Client: My target is the bacterial toxin RelE4: MSGRSLRWTRRAVRRLDQIGFHIAKDDPQAAARLVARILSAVDRLGSHPAMGRVGRIKGTREYVFADIPYIVAYRVKSETVDIITVLHSAQRWPLKLD
My starting minibinder is: PPFFRQFRRFLRRLLREARRGRHNLRAVDELRRRLIILAYALGGAEEDEDEDDDDDDDDDDDEVLDDELQELFEEFRRLVIELAAIFDEPA

Backbone model:
Amino acid sequence: MSGRSLRWTRRAVRRLDQIGFHIAKDDPQAAARLVARILSAVDRLGSHPAMGRVGRIKGTREYVFADIPYIVAYRVKSETVDIITVLHSAQRWPLKLD
Amino acid sequence: PPFFRQFRRFLRRLLREARRGRHNLRAVDELRRRLIILAYALGGAEEDEDEDDDDDDDDDDDEVLDDELQELFEEFRRLVIELAAIFDEPA
Repeated sequence: MSGRSLRWTRRAVRRLDQIGFHIAKDDPQAAARLVARILSAVDRLGSHPAMGRVGRIKGTREYVFADIPYIVAYRVKSETVDIITVLHSAQRWPLKLD
Repeated sequence: PPFFRQFRRFLRRLLREARRGRHNLRAVDELRRRLIILAYALGGAEEDEDEDDDDDDDDDDDEVLDDELQELFEEFRRLVIELAAIFDEPA
């Protein structure tokens, strides 16, 4: 089992912060659970980078959660998996992700 | 970062209310302390501010966090996952 180091971008952390904030205004415990669920799934991408599908932006992959409306965009490199951003599946897709 | 700051305030309130017998005060307080450090490191030194004072320097958004920030974020990840599991347990 070969694993890659997991690296977060500033964009990805800021998006996670924004996603958590929208929920935390009404239910901070639910926000913590959502954030934890995303982080737990992302941890697995280092060992299983093919879990996601080929992404819409060239050179990226997308992990689509089955039980929450979020998508993690990431890039697989030789020694790392870089977490690029987290998207809400109902939001407009960013056209300047690359 | 608004979630980190708002969640820190929530954790502080939870600590004040949890004097009534909640058993996870240590994990809550530790997460609160980590959130202070992480929010400072990610938001820069000034803390809050003008929305449009320098909006053109977002090229850092595509850069991975440096090693120190990655470690801080990893600790946040572990603590928030632990806390969320506690919230889900009946008891």
Where do they meet?

Consultant: Along the target's helical surface from Arg10 to Asp43, and its strand around Trp8. The binder contributes its N-terminal segment, an acidic loop and helix 3. All structures and binding outcomes here are computed, not measured.

Client: First, Gln6Leu+Leu31Ile+Asp61Glu. Gln6 touches target Phe21 and Lys25, Leu31 has no steady contact, and Asp61 engages target Arg11 and Arg14. Is predicted binding more or less avid?

Consultant: More avid, so this becomes the parent sequence. The pose shifts: Leu6 meets target Arg14 and Asp17, while Glu61 keeps the backbone bond to Arg11 but loses the Arg14 salt bridge. No single mutation can take the credit.

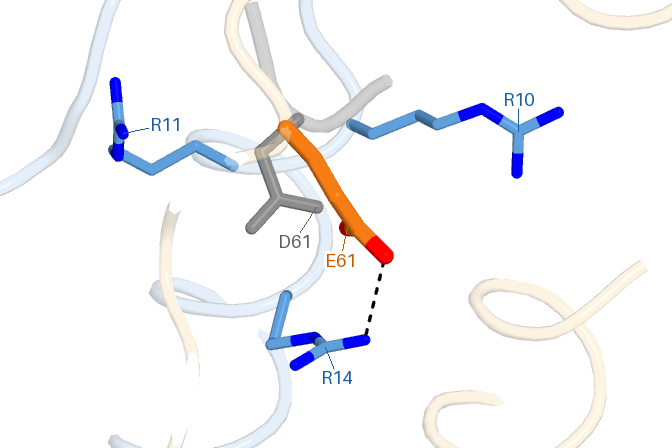
Asp61Glu near target Arg10, Arg11 and Arg14, with the old side chain gray, the new orange and target residues blue. Dashes in these pictures mark polar contacts in a single prediction; only those that persist from model to model count as bonds in the text.

Client: Val80, in helix 3, rests against target Val35 and Leu39. Is Val80Pro harmful or helpful?

Consultant: Very harmful in the prediction, which yields no reliable pose. Proline lacks a backbone NH and probably disrupts the helix.

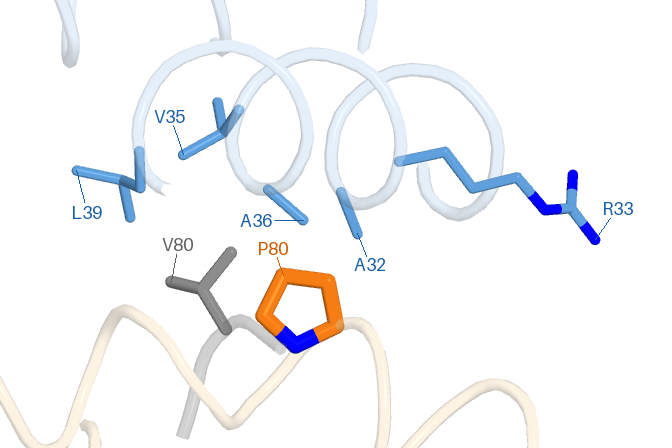
Val80Pro near target Ala32, Val35, Ala36 and Leu39.

Client: Phe3, in the N-terminal loop, touches target Val13. Any penalty from Phe3Leu?

Consultant: Yes, a predicted penalty. Leu3 only grazes target Asp17, and the pose shifts. The larger ring may help seat this loop.

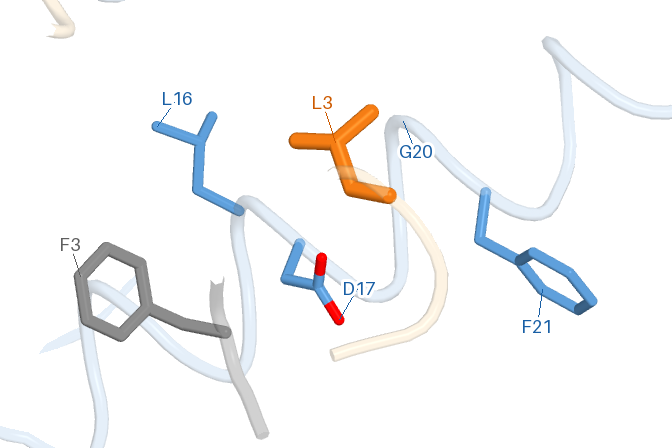
Phe3Leu near target Leu16, Asp17, Gly20 and Phe21, with the old binder overlaid on the new pose.

Client: Leu14, in helix 1, contacts target Pro28 and Ala32; Asp88, in helix 3, pairs with target Arg33. Where does Leu14Ala+Asp88Ser land?

Consultant: Below the parent sequence in predicted binding. The pose moves, Ala14 loses contact and Ser88 just brushes Arg33. Lost hydrophobic contact, lost charge or both could be responsible.

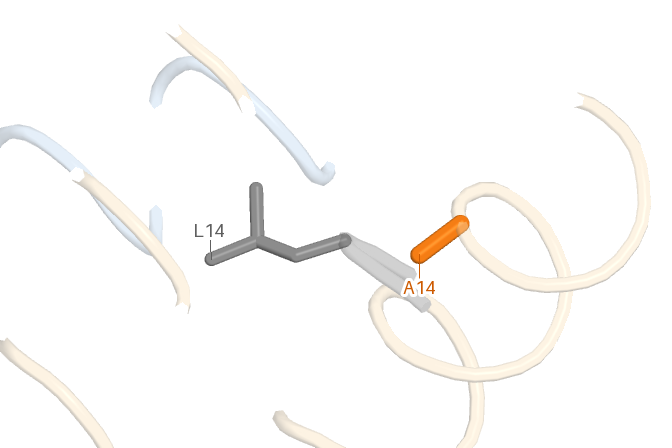
Leu14Ala, with no target residue close enough to draw.

Client: Phe7 touches target Val13, Leu16 and Asp17, Arg9 touches target Phe21, and Asp62 pairs with target Arg11. Should I worry about Phe7His+Arg9Ala+Asp62Val?

Consultant: Yes, binding is predicted to worsen greatly, with no trustworthy pose. Both the N-terminal segment and the acidic loop change, so the cause is unresolved.

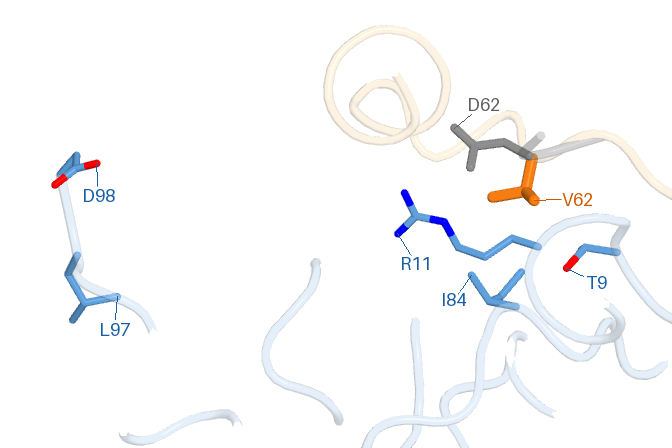
Asp62Val near target Thr9, Arg11 and Ile84.

Client: Leu6 lies against target Arg14 and Asp17. Does Leu6Ser compromise binding?

Consultant: Yes, computationally it does. Ser6 meets target Phe21 in a shifted pose, and binder Phe7 leaves target Leu16 and Asp17. A larger nonpolar side chain may steady this loop.

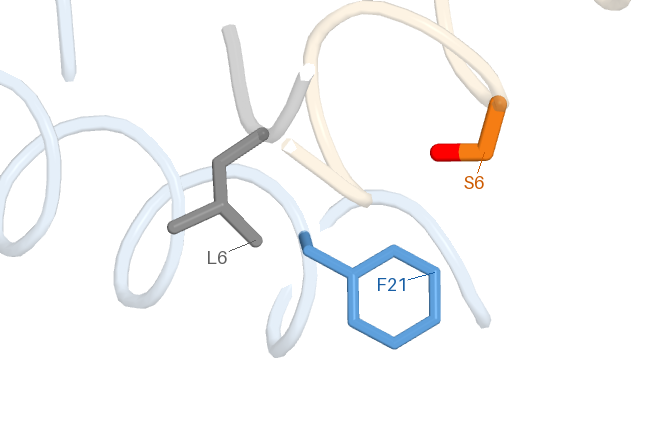
Leu6Ser near target Phe21, with the old binder overlaid on the new pose.

Client: Asp88 forms that salt bridge to target Arg33. Does Asp88Ala bind more or less avidly?

Consultant: Less avidly, by prediction. Ala88 makes no lasting contact. Both replacements here remove the charge, suggesting the bridge helps this parent sequence, though N-terminal contacts also change.

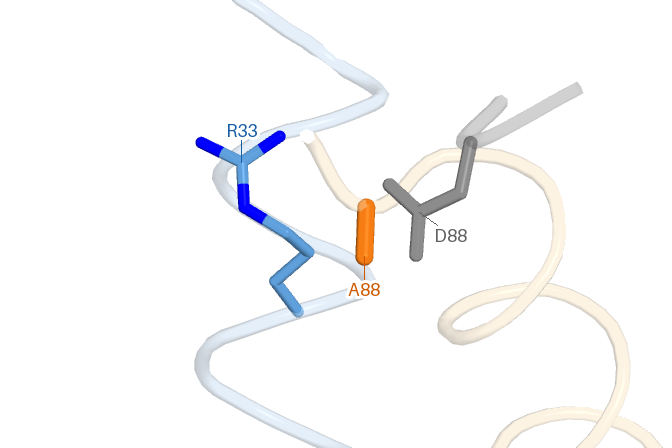
Asp88Ala near target Arg33.

Client: Glu17, in helix 1, touches target Pro28, and loop residue Asp58 grazes target Arg14. Is Glu17Trp+Asp58Tyr helpful or harmful?

Consultant: Harmful to the modelled complex. Neither ring finds a steady partner, and binder Leu14 loses target Pro28. The added bulk apparently buys nothing.

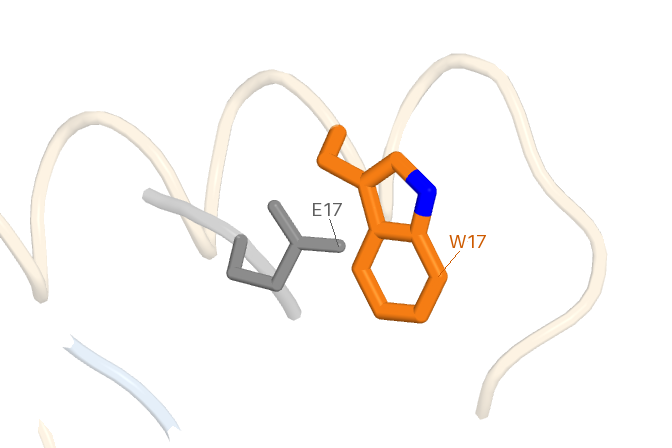
Glu17Trp, with no target residue close enough to draw.

Client: Glu51 has no steady contact, Glu61 engages target Arg10 and Arg11, and Arg77 touches target Leu39 and pairs with Asp43. Any penalty from Glu51Asp+Glu61Pro+Arg77His?

Consultant: Yes, a computed penalty. Asp51 stays free and Pro61 holds Arg11. His77 still reaches Leu39 and Asp43, but without the salt bridge, a plausible cost for a shorter, mostly neutral side chain.

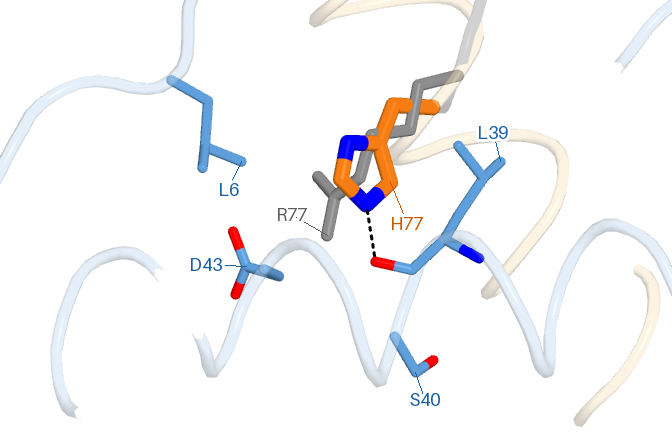
Arg77His near target Leu39, Ser40 and Asp43.

Client: Phe7 contacts target Val13, Leu16 and Asp17, Glu17 touches target Pro28, and Asp59's backbone bonds to target Arg11. Where does Phe7Met+Glu17His+Asp59Ile land?

Consultant: About on par in predicted binding, so the parent sequence stays. Met7 retains Val13 and Asp17, His17 retains Pro28, and Ile59 lets go. Position 7 seems not to require a ring.

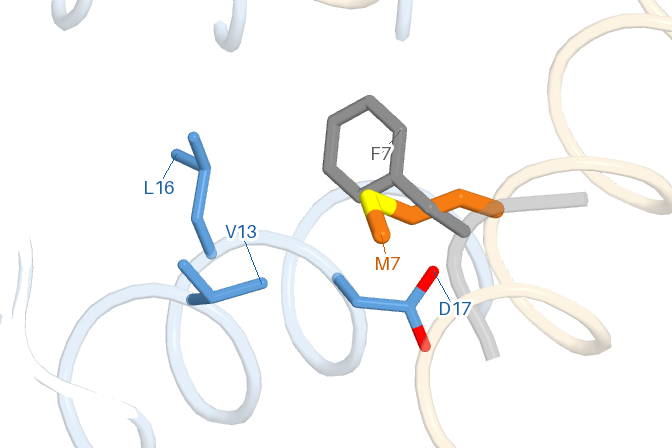
Phe7Met near target Val13, Leu16 and Asp17.

Client: Glu61 touches target Arg10 and shares a backbone bond with Arg11. Should I worry about Glu61Pro alone?

Consultant: No, predicted binding hardly changes, and Glu61 stays. Pro61 rests against Arg11 without that bond. This tolerance makes Arg77His the likelier culprit in the earlier round.

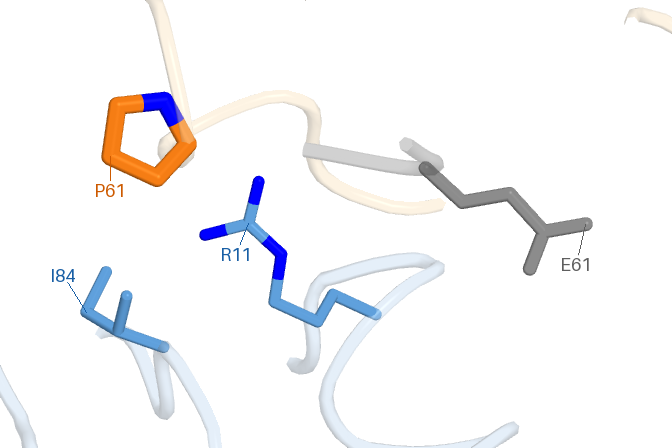
Glu61Pro near target Arg11 and Ile84, with the old binder overlaid on the new pose.

Client: Phe10, in helix 1, sits among target Gly20, Phe21, Ala24, Ala31 and Val35. Does Phe10Arg compromise binding?

Consultant: Yes, severely in the prediction. The pose shifts and the new arginine finds no stable contact. That nonpolar hollow presumably suits a ring and offers nothing to offset a buried charge.

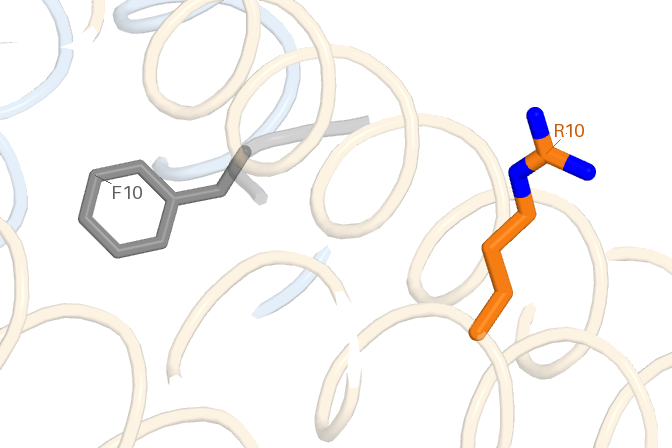
Phe10Arg, with no target residue close enough to draw.

Client: Ile81, in helix 3, touches target Ala36. Does Ile81Tyr bind more or less avidly?

Consultant: More avidly, as modelled, making it the new parent sequence. Tyr81 keeps Ala36, adds target Leu39 and hydrogen-bonds to target Ser40's backbone. A longer ring with a polar tip seems to suit this partly polar patch.

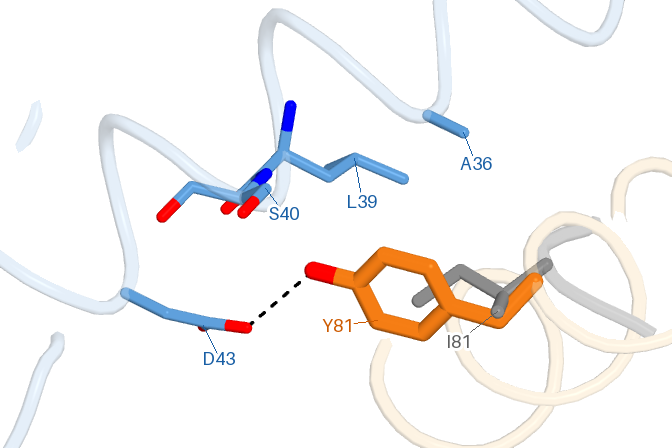
Ile81Tyr near target Ala36, Leu39, Ser40 and Asp43.

Client: Arg13, in helix 1, spans target Phe21, Ala24 and Lys25; loop residue Asp55 has no steady partner. Is Arg13Ile+Asp55Leu harmful or helpful?

Consultant: Harmful, the prediction says. Ile13 meets target Pro28 instead, Leu55 stays free, and binder Phe10 loses target Gly20 and Ala24. Isoleucine may fit poorly here, though it isn't tested alone.

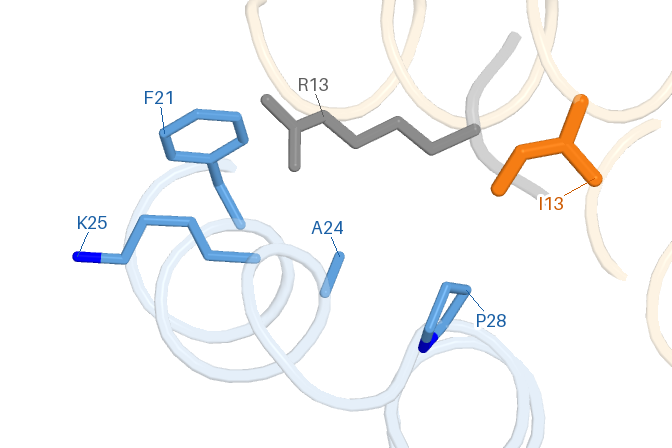
Arg13Ile near target Phe21, Ala24, Lys25 and Pro28.

Client: With Arg13 still on that patch, any penalty from Arg13Tyr?

Consultant: Yes, a predicted one. Tyr13 only skims target Gln29, and binder Phe10 again loses some contacts. Rigid bulk here may unsettle that neighboring ring.

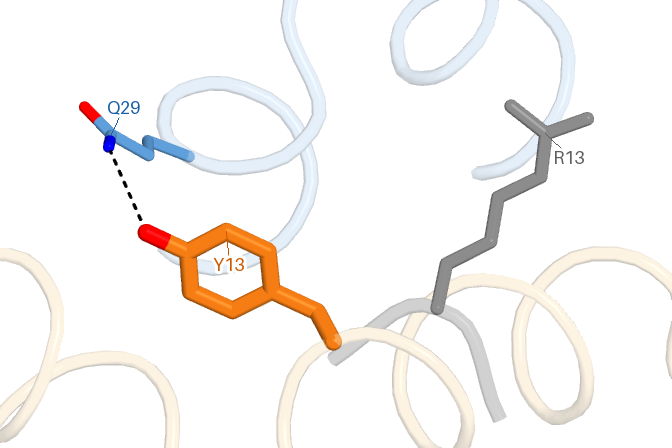
Arg13Tyr near target Gln29, with the old binder overlaid on the new pose.

Client: Phe7 now touches target Val13 and Asp17, while Arg19, in helix 1, has no steady contact. Where does Phe7Arg+Arg19Glu land?

Consultant: Above the parent sequence in predicted binding, so it takes over. Binder Arg7 touches target Asp17, as binder Arg9 now does, and binder Phe4 gains target Arg10 and Val13. Glu19 stays free. Positive charge near Asp17 may help, but the mutations aren't separated.

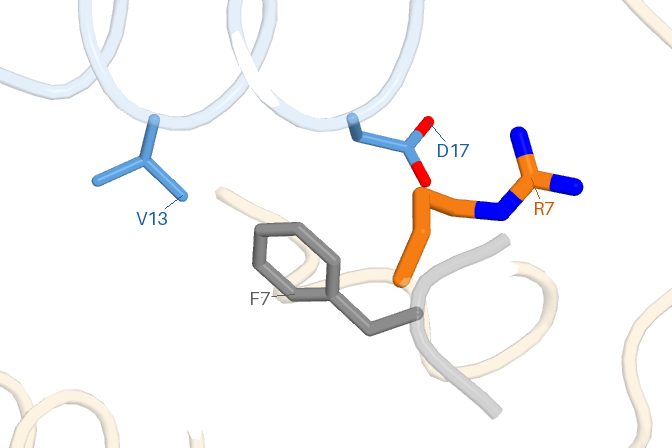
Phe7Arg near target Val13 and Asp17.

Client: Leu6 now grazes target Val13; Arg13 contacts target Phe21, Ala24 and Pro28, bonding to Ala24's backbone. Should I worry about Leu6Ile+Arg13Ala?

Consultant: No, predicted binding is about level, and the parent sequence stays. Ile6 rests on Val13 and Ala13 keeps Phe21. Perhaps position 13 accepts small or flexible side chains better than branched or rigid ones, unless Ile6 is compensating.

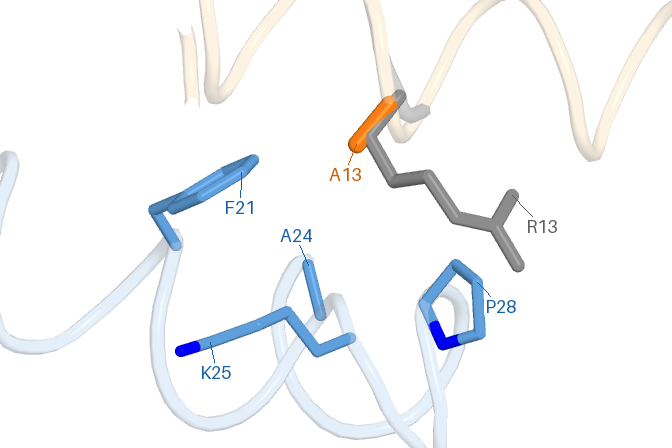
Arg13Ala near target Phe21, Ala24, Lys25 and Pro28.

Client: Phe4 touches target Arg10 and Val13, Glu17 touches target Pro28 and bonds to Gln29, and Val64 contacts target Arg7 and Asp82. Does Phe4Met+Glu17Asp+Val64Ile compromise binding?

Consultant: Yes, heavily by prediction. The pose shifts, Met4 merely brushes target Asp17, and the shorter aspartate loses Gln29. Ile64 keeps its partners and adds target Thr9, so I suspect the other two mutations.

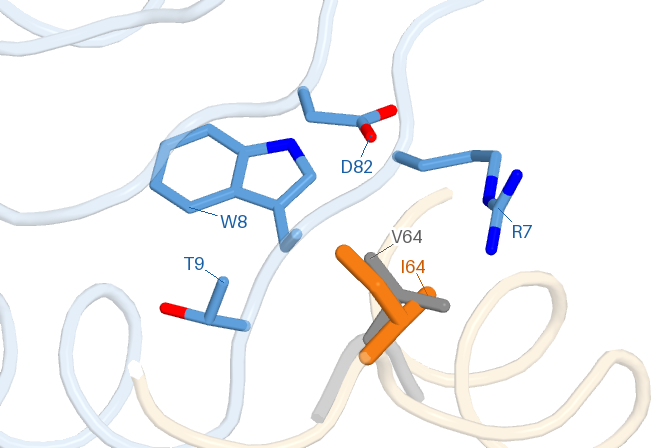
Val64Ile near target Arg7, Trp8, Thr9 and Asp82.

Client: Which design is best overall?

Consultant: The one carrying Gln6Leu+Phe7Arg+Arg19Glu+Leu31Ile+Asp61Glu+Ile81Tyr, with a confidently modelled interface and far better predicted binding than the start: PPFFRLRRRFLRRLLREAERGRHNLRAVDEIRRRLIILAYALGGAEEDEDEDDDDDDDDDEDEVLDDELQELFEEFRRLVYELAAIFDEPA

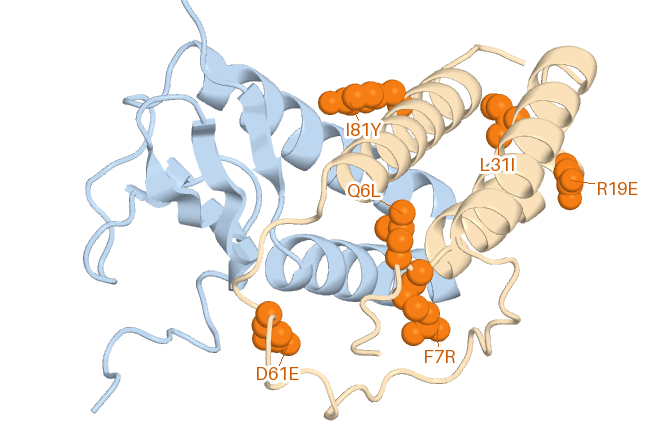
The final complex, target pale blue and binder pale orange, with side chains that differ from the start as orange spheres.

Client: So what does this target want?

Consultant: The predictions favor binder Phe10 in the hollow by target Ala24 and Val35, with Leu14 alongside on target Pro28 and Ala32. In helix 3, they favor nonpolar Val80, Tyr81 reaching target Leu39 and Ser40, and probably Arg77 opposite target Asp43.

The final model also puts binder Arg7 and Arg9 by target Asp17, and binder acids 61 to 63 against target Arg10, Arg11 and Arg14, with backbone pairing from Leu65 to target Trp8. Phe3 and Asp88 help in an earlier parent sequence, though neither makes steady contact in the final model.

The predictions argue against positive charge at binder position 10, proline at 80, serine at 6 and rigid bulk at 13.